Substitutions in a nanobody designed against a Pasteurellaceae DUF2799 domain-containing protein

Target, the DUF2799 domain-containing protein from Pasteurellaceae: MKIRFLFLIPSILLLTSCSGWFQPLPPYYHWRLHNADALFPESDPDVLTKYVDRRKKDMTDCGIIDWAAGESDNPEVNLCLEKKGWYLEGGPVCENTLMWDRPPCIQWRKKHSKPDAKPWQ

Starting nanobody (VHH), numbered sequentially along the chain: EVQLVESGGGVVQPGGSLRLSCAASGFAFSGMDFYWYRQAAGIERELIASIMYDGSTKYVDSVKGRFTISRDNSENTMYLQMNSLRAEDTGLYYCAAISLGGSEPDDVYWGQGTLVTVSS

Modelled complex:
Amino acid sequence: MKIRFLFLIPSILLLTSCSGWFQPLPPYYHWRLHNADALFPESDPDVLTKYVDRRKKDMTDCGIIDWAAGESDNPEVNLCLEKKGWYLEGGPVCENTLMWDRPPCIQWRKKHSKPDAKPWQ
Amino acid sequence: EVQLVESGGGVVQPGGSLRLSCAASGFAFSGMDFYWYRQAAGIERELIASIMYDGSTKYVDSVKGRFTISRDNSENTMYLQMNSLRAEDTGLYYCAAISLGGSEPDDVYWGQGTLVTVSS
Repeated sequence: MKIRFLFLIPSILLLTSCSGWFQPLPPYYHWRLHNADALFPESDPDVLTKYVDRRKKDMTDCGIIDWAAGESDNPEVNLCLEKKGWYLEGGPVCENTLMWDRPPCIQWRKKHSKPDAKPWQ
Repeated sequence: EVQLVESGGGVVQPGGSLRLSCAASGFAFSGMDFYWYRQAAGIERELIASIMYDGSTKYVDSVKGRFTISRDNSENTMYLQMNSLRAEDTGLYYCAAISLGGSEPDDVYWGQGTLVTVSS
């Protein structure tokens, strides 16, 4: 008897379905500012307000008009933030999995990334 | 929206200990940075400790070694363990949070404060 089915297909389909529905959302981008300790000394009682005001200004100048999620989806906004001194702990924004294949980031990676760079999350 | 509620303040003798709690309600707790401020009467508030979303911490020199900030993402709560309390630690203690993107507006969120009194 030689019915070597192919019931491998249901396992593959189940894996893809489960992966898509139960994976955690990616973390939101947590932008940090280079030299923040020097620019925003902890001795200033208004330091949090000043930091948030600077962040809002830089984000607005880079094209963010929606507080909820705009910067994570737009590679030109994200590159603008990096030019203003913002960075992500995981690495360059154009090496992030959400940005990796976006046209501005493909061009950025040609100029700046190591040949063996891999997407980070 | 984020709401912050402090608890655990009270009266304690010099050298004593207190543990403050900051309970947050909001979906994005694990993605937020948290801070403890204190304010003595007639003085501007001061930042005394911070804990980032990744768990890294910073302290001002006046509390370093005596205070420990921590967070429990599963309970949506930040803590401040205060040991070796001194009269100069008397004040109103606030927790604060920064939402840095995501589903909440970029802003500073403040609790209402919990009073700590160190006196004999």

All structures and outcomes described here were computed predictions, and binding was never measured.

1. The first candidate combined G31→Q in CDR1 with I98→H in CDR3. Binder G31 had only grazed target H30, whereas I98 had rested against target L48 and V52. The pair greatly weakened predicted binding, and the starting design remained the parent sequence. No reliable pose emerged. A polar imidazole may have suited the aliphatic patch poorly, but the effects of the two substitutions could not be separated.

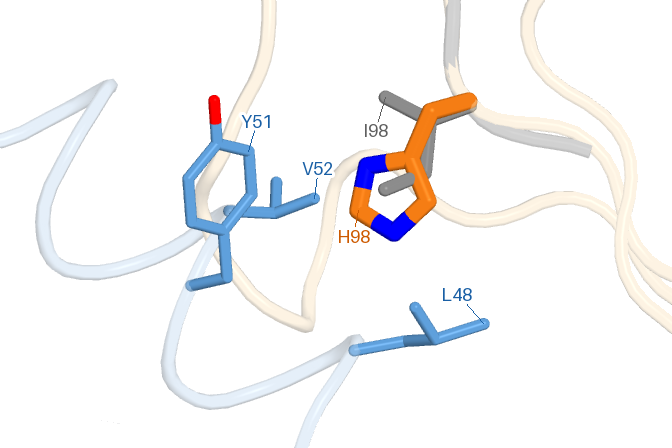
I98→H overlaid on the parent pose, with the old side chain in gray, the new one in orange and target L48, Y51 and V52 in blue. Here and below, any dashes link polar atoms that lie close in one sampled model; the description keeps to bonds found in a majority of the models.

2. S103→T added a methyl group to a CDR3 serine at the fringe of target W67 and A68. When it was introduced, modelled binding held about steady, and the parent sequence was kept. The threonine made no lasting target contact, which suggested that this position contributed little.

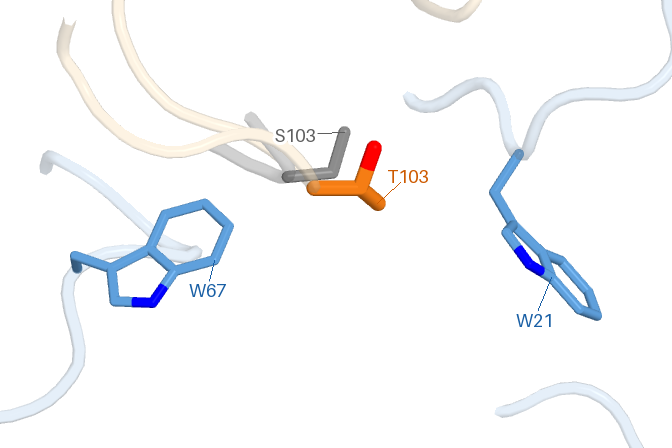
S103→T with target W21 and W67, the parent overlaid on the new pose.

3. S103→V replaced the same serine, loosely adjacent to target W67 and A68, with a small hydrophobic residue. With it, the binder's predicted hold on the target was essentially unchanged, and the substitution was set aside. Valine, like threonine, found no consistent partner, so the hydroxyl appeared dispensable.

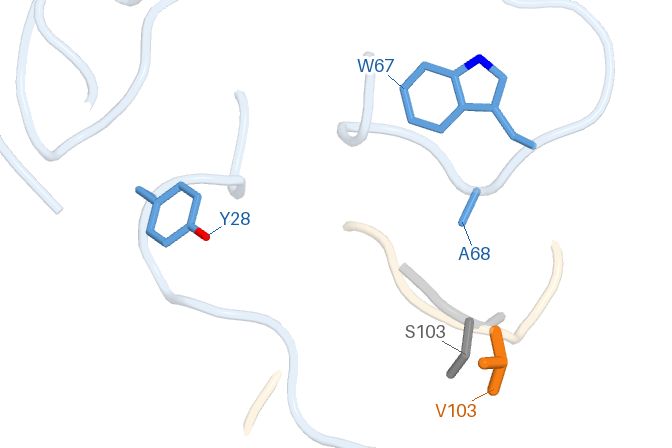
S103→V with target Y28, W67 and A68.

4. Y59→K in CDR2 was paired with G101→M in CDR3. Binder Y59 had made no stable contact, and G101 had brushed target R55. For this variant, computed binding persisted at about the same level, and neither substitution was kept. K59 did not engage the target, while M101 lay against target Y28, perhaps too peripheral a contact to matter.

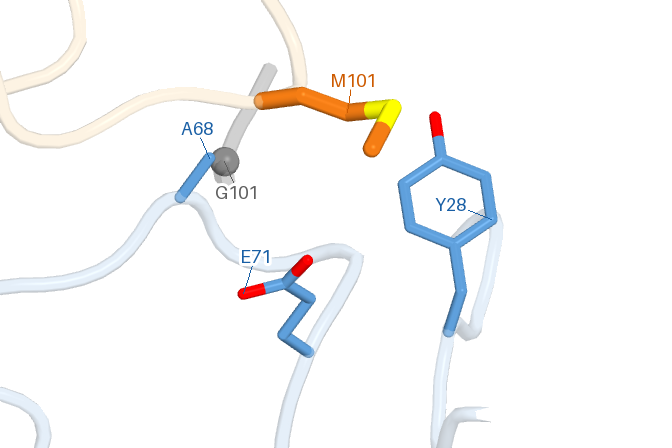
G101→M with target Y28, A68 and E71, the parent overlaid on the new pose.

5. E104→W exchanged an acidic CDR3 residue, in marginal contact with target W67, for a large aromatic one. Carrying it, the binder was predicted to bind far worse than the parent sequence, which was retained. The complex could not be modelled with confidence, and the glutamate's slight contact did not explain so large a loss.

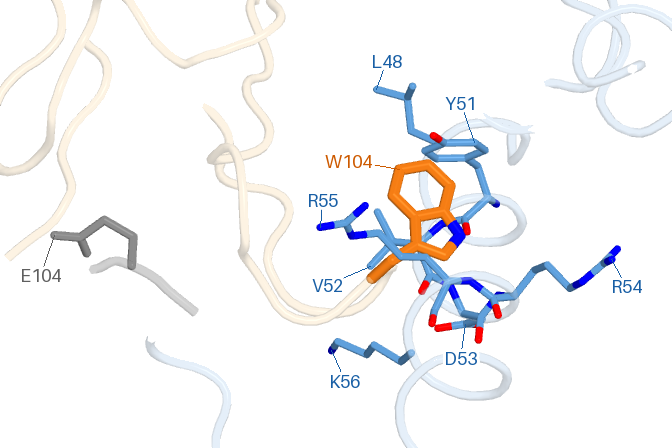
E104→W overlaid on the parent pose, with target L48, Y51, V52, R55 and K56.

6. S103→W placed an indole where the binder's serine had skimmed target W67 and A68. The substitution had no appreciable effect on predicted binding and was not adopted. W103 did settle against target A68, but an alanine offers little surface to bury, which may have limited the benefit.

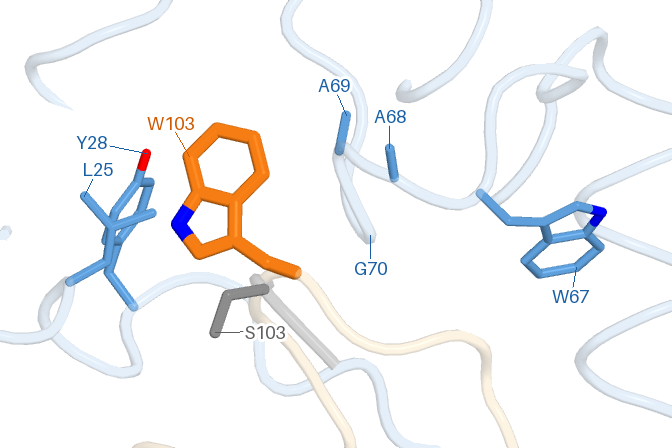
S103→W with target L25, Y28, W67 and A68.

7. K58→L removed the charge from a CDR2 lysine that had formed salt bridges with target D37 and E42. Once it was introduced, the prediction showed much looser binding, and the parent sequence stood. No dependable pose was found. Leucine cannot pair with carboxylates, so the binder had probably lost an electrostatic anchor.

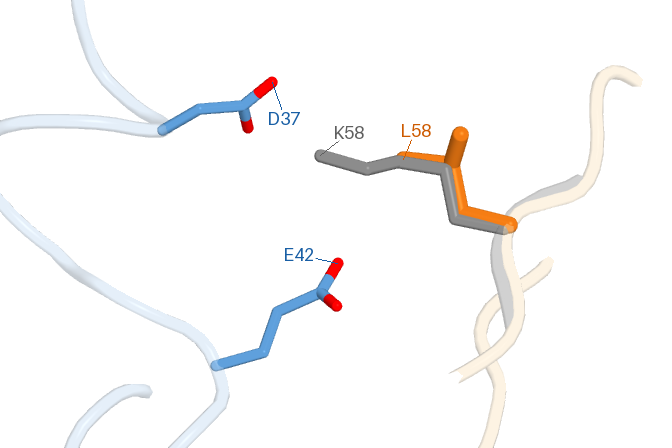
K58→L overlaid on the parent pose, with target D37 and E42.

8. V108→W enlarged a CDR3 residue that had nestled against target L48 and V52. With tryptophan there, the modelled hold on the target loosened sharply, and the candidate was dropped. The binder could no longer be placed with confidence. The indole was probably too bulky for the space beside the target helix, which valine had shared with binder I98.

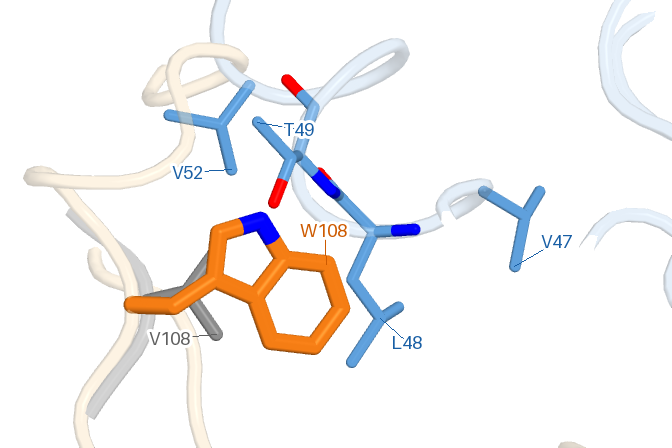
V108→W overlaid on the parent pose, with target V47, L48, T49 and V52.

9. K58→H put an imidazole in place of the binder lysine that bridged target D37 and E42. For this variant, predicted binding deteriorated severely, and lysine was retained. The pose was again uncertain. Histidine is polar but shorter than lysine and mostly uncharged at neutral pH, so this result and that for leucine together suggested a need for positive charge on a long side chain.

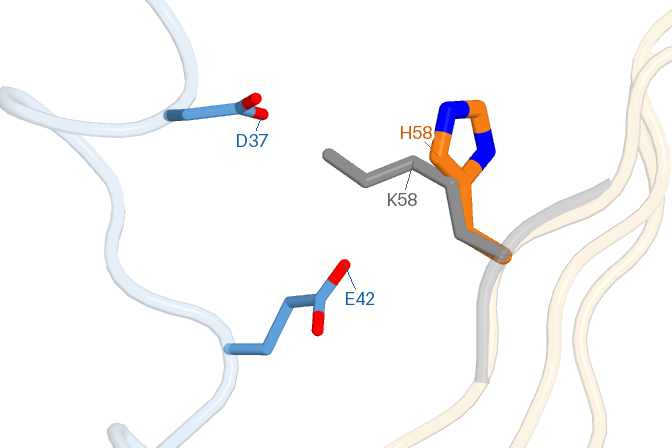
K58→H overlaid on the parent pose, with target D37 and E42.

10. D107→W replaced a CDR3 aspartate that had only just reached target V52. Carrying this substitution, the binder was expected to bind far worse than the parent sequence, which stayed in place. No trustworthy pose was obtained, and the faint original contact did not account for the result. Added bulk, or the loss of an acid near basic target R55 and K56, may have contributed.

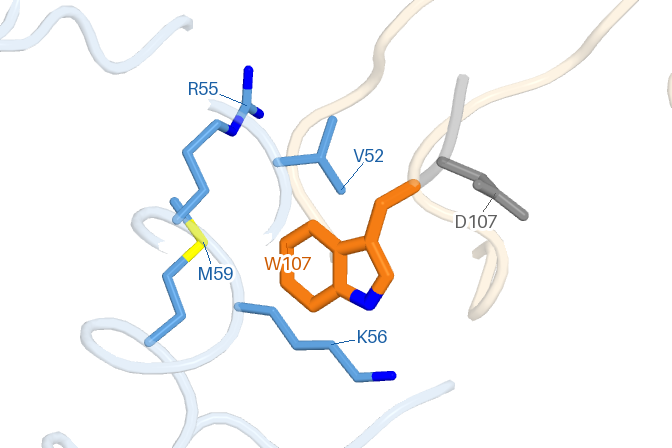
D107→W with target V52, R55, K56 and M59.

11. G102→I and S103→D changed neighbouring CDR3 residues. Both had lightly touched target W67 and A68, and the glycine had also approached target Y28 and A69. Together they had little effect on computed binding and were not carried forward. I102 lodged against target W31, M59, I64 and S72, and D103 hydrogen-bonded to that serine. However, binder D54 came close to target E89, and repulsion between these acids may have offset the new contacts.

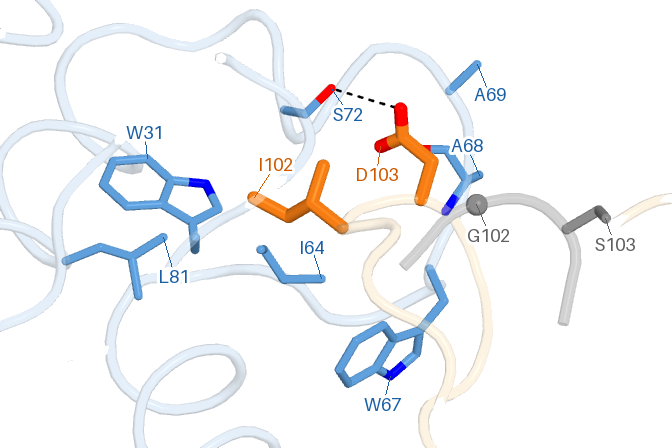
G102→I and S103→D with target W31, I64, W67 and S72, the parent overlaid on the new pose.

12. G102→Y gave an aromatic side chain to the binder position that had skirted target Y28, W67, A68 and A69. Its introduction yielded tighter predicted binding, and the candidate became the parent sequence. Y102 leaned on target L25, binder S99 gained a backbone hydrogen bond to target R55, and binder L100 moved its packing from target R55 to H30. Because isoleucine here had brought no net gain alongside S103→D, the benefit may have come from the ring's particular fit and the accompanying loop adjustment rather than from bulk alone.

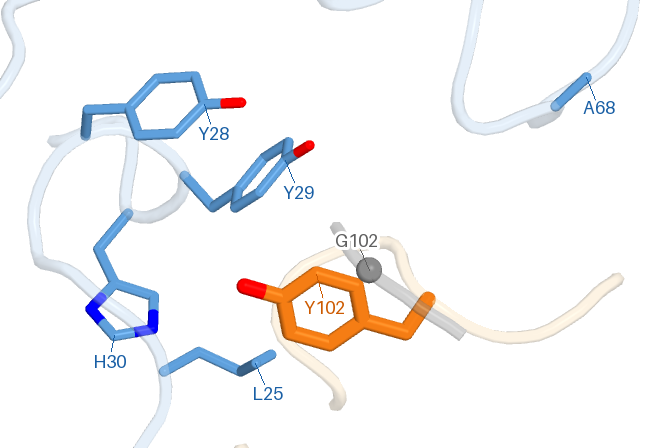
G102→Y with target L25, Y28, Y29, H30 and A68.

13. A28→P in CDR1 was combined with L100→A in CDR3. Binder A28 had lacked a regular target partner, while L100 had rested on target H30. With both substitutions, the binder's predicted hold tightened, and they entered the parent sequence. The pose shifted: A100 made a backbone hydrogen bond to target R55, Y102 gained packing against target R55, K56 and M59, and binder I98 lost its contact with target L48. P28 still did not engage the target. The smaller alanine may have let CDR3 reseat, or proline may have stiffened CDR1, but neither was tested alone.

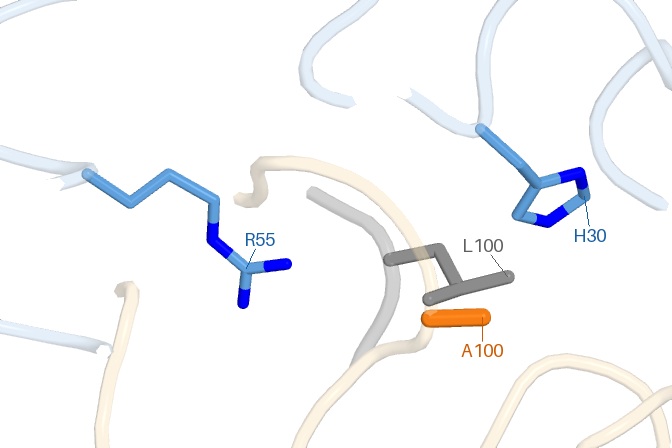
L100→A with target H30 and R55.

14. S99→N and V108→A were made together in CDR3. The backbone of binder S99 had hydrogen-bonded to target R55, and V108 had contacted target L48 and V52. For this variant, modelled binding deteriorated greatly, and both substitutions were discarded. N99 kept the backbone bond, but A108 reached only L48. Binder W110 also came against that leucine, while binder A100 lost its bond to target R55 and binder D106 lost its packing on target V52. Poorer coverage of V52 was a plausible cause, although the asparagine could also have disturbed the loop.

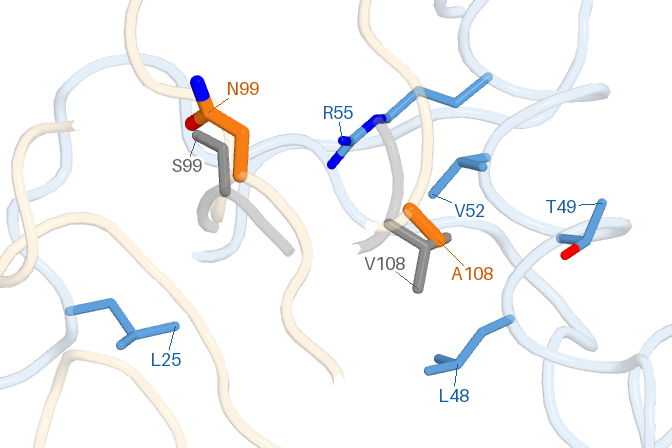
V108→A and S99→N with target L25, L48, T49, V52 and R55.

15. G101→V added a branched side chain at a CDR3 glycine that by then lay at the edge of target Y29, H30 and R55. Carrying it, the binder was predicted to bind better than the parent sequence, which it replaced. V101 fitted against target L25, H30 and A69, probably burying surface that glycine had left uncovered. Methionine here had brought no gain, but it had been tried with Y59→K and before the pose shifted, so either shape or context could have made the difference.

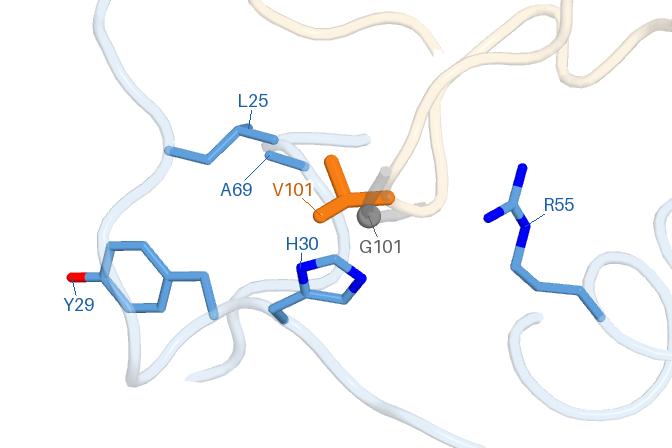
G101→V with target L25, Y29, H30, R55 and A69.

16. G31→Y in CDR1 and S103→Y in CDR3 altered two binder residues that had no persistent target contact in the parent sequence. The pair left predicted binding about the same and was not kept. Y31 met target L25, and Y103 met target W67. Binder Y102 gained packing and a main-chain hydrogen bond with target A68, and the backbones of binder E104 and target D66 also bonded. Meanwhile, binder A100 lost its backbone bond to target R55, so the loop may merely have traded one set of interactions for another.

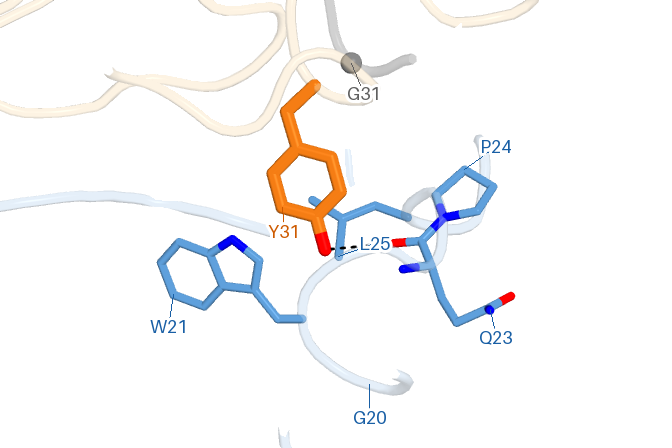
G31→Y with target G20, W21, Q23, P24 and L25.

17. F27→L exchanged an aromatic for an aliphatic side chain at a CDR1 position without stable target contact. When it was introduced, computed binding stayed roughly steady, and the parent sequence was retained. The leucine likewise formed no regular contact, which probably explained the lack of effect.

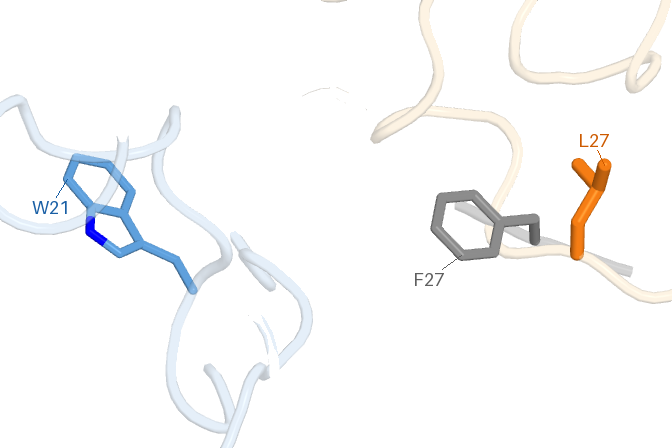
F27→L with target W21.

The best design overall was candidate 15, which carried A28→P, L100→A, G101→V and G102→Y. It was predicted to bind far better than the starting nanobody, although its interface was modelled with only moderate confidence.

Final sequence: EVQLVESGGGVVQPGGSLRLSCAASGFPFSGMDFYWYRQAAGIERELIASIMYDGSTKYVDSVKGRFTISRDNSENTMYLQMNSLRAEDTGLYYCAAISAVYSEPDDVYWGQGTLVTVSS

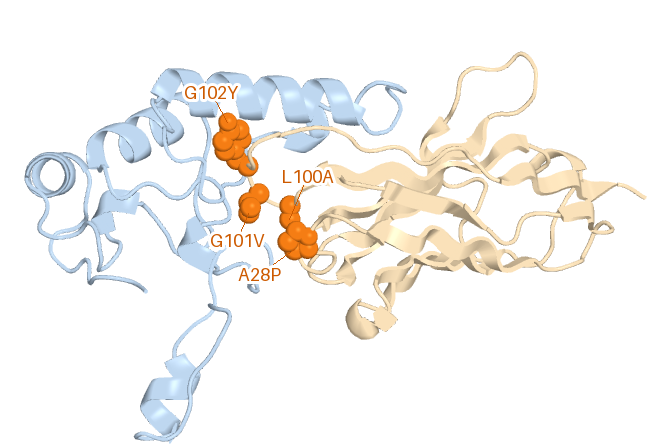
The whole final complex, with the target in pale blue, the binder in pale orange and the side chains that differ from the start as orange spheres.

The predictions favored a binder that covered the target's helical hydrophobic patch with closely fitting side chains. In the final model, binder Y35 and Y37 lay on target L48, I98 on target Y51 and V52, and V108 on target L48 and V52. Complementary charges accompanied this packing: binder K58 paired with target D37 and E42, binder R45 with target D46, and binder D106 and D107 with target R55 and K56, respectively. Binder Y53 added hydrogen bonds to target H30 and R32. Y35, Y37, R45, Y53 and D106 were never varied, so their roles rested on modelled contacts alone.

Within CDR3, the favored arrangement had small residues at 99 and 100 whose backbones bonded to target R55, and a compact hydrophobic residue at 101 against target L25, H30 and A69. It also had a tyrosine at 102 spanning target R55, K56, M59, I64, W67 and G70. Candidates that added contacts at binder position 103 brought no net gain. The predictions argued against removing the positive charge at 58 or placing tryptophan at 104, 107 or 108. Less certainly, because each was tested with a second substitution, they also disfavored histidine at 98 and alanine at 108.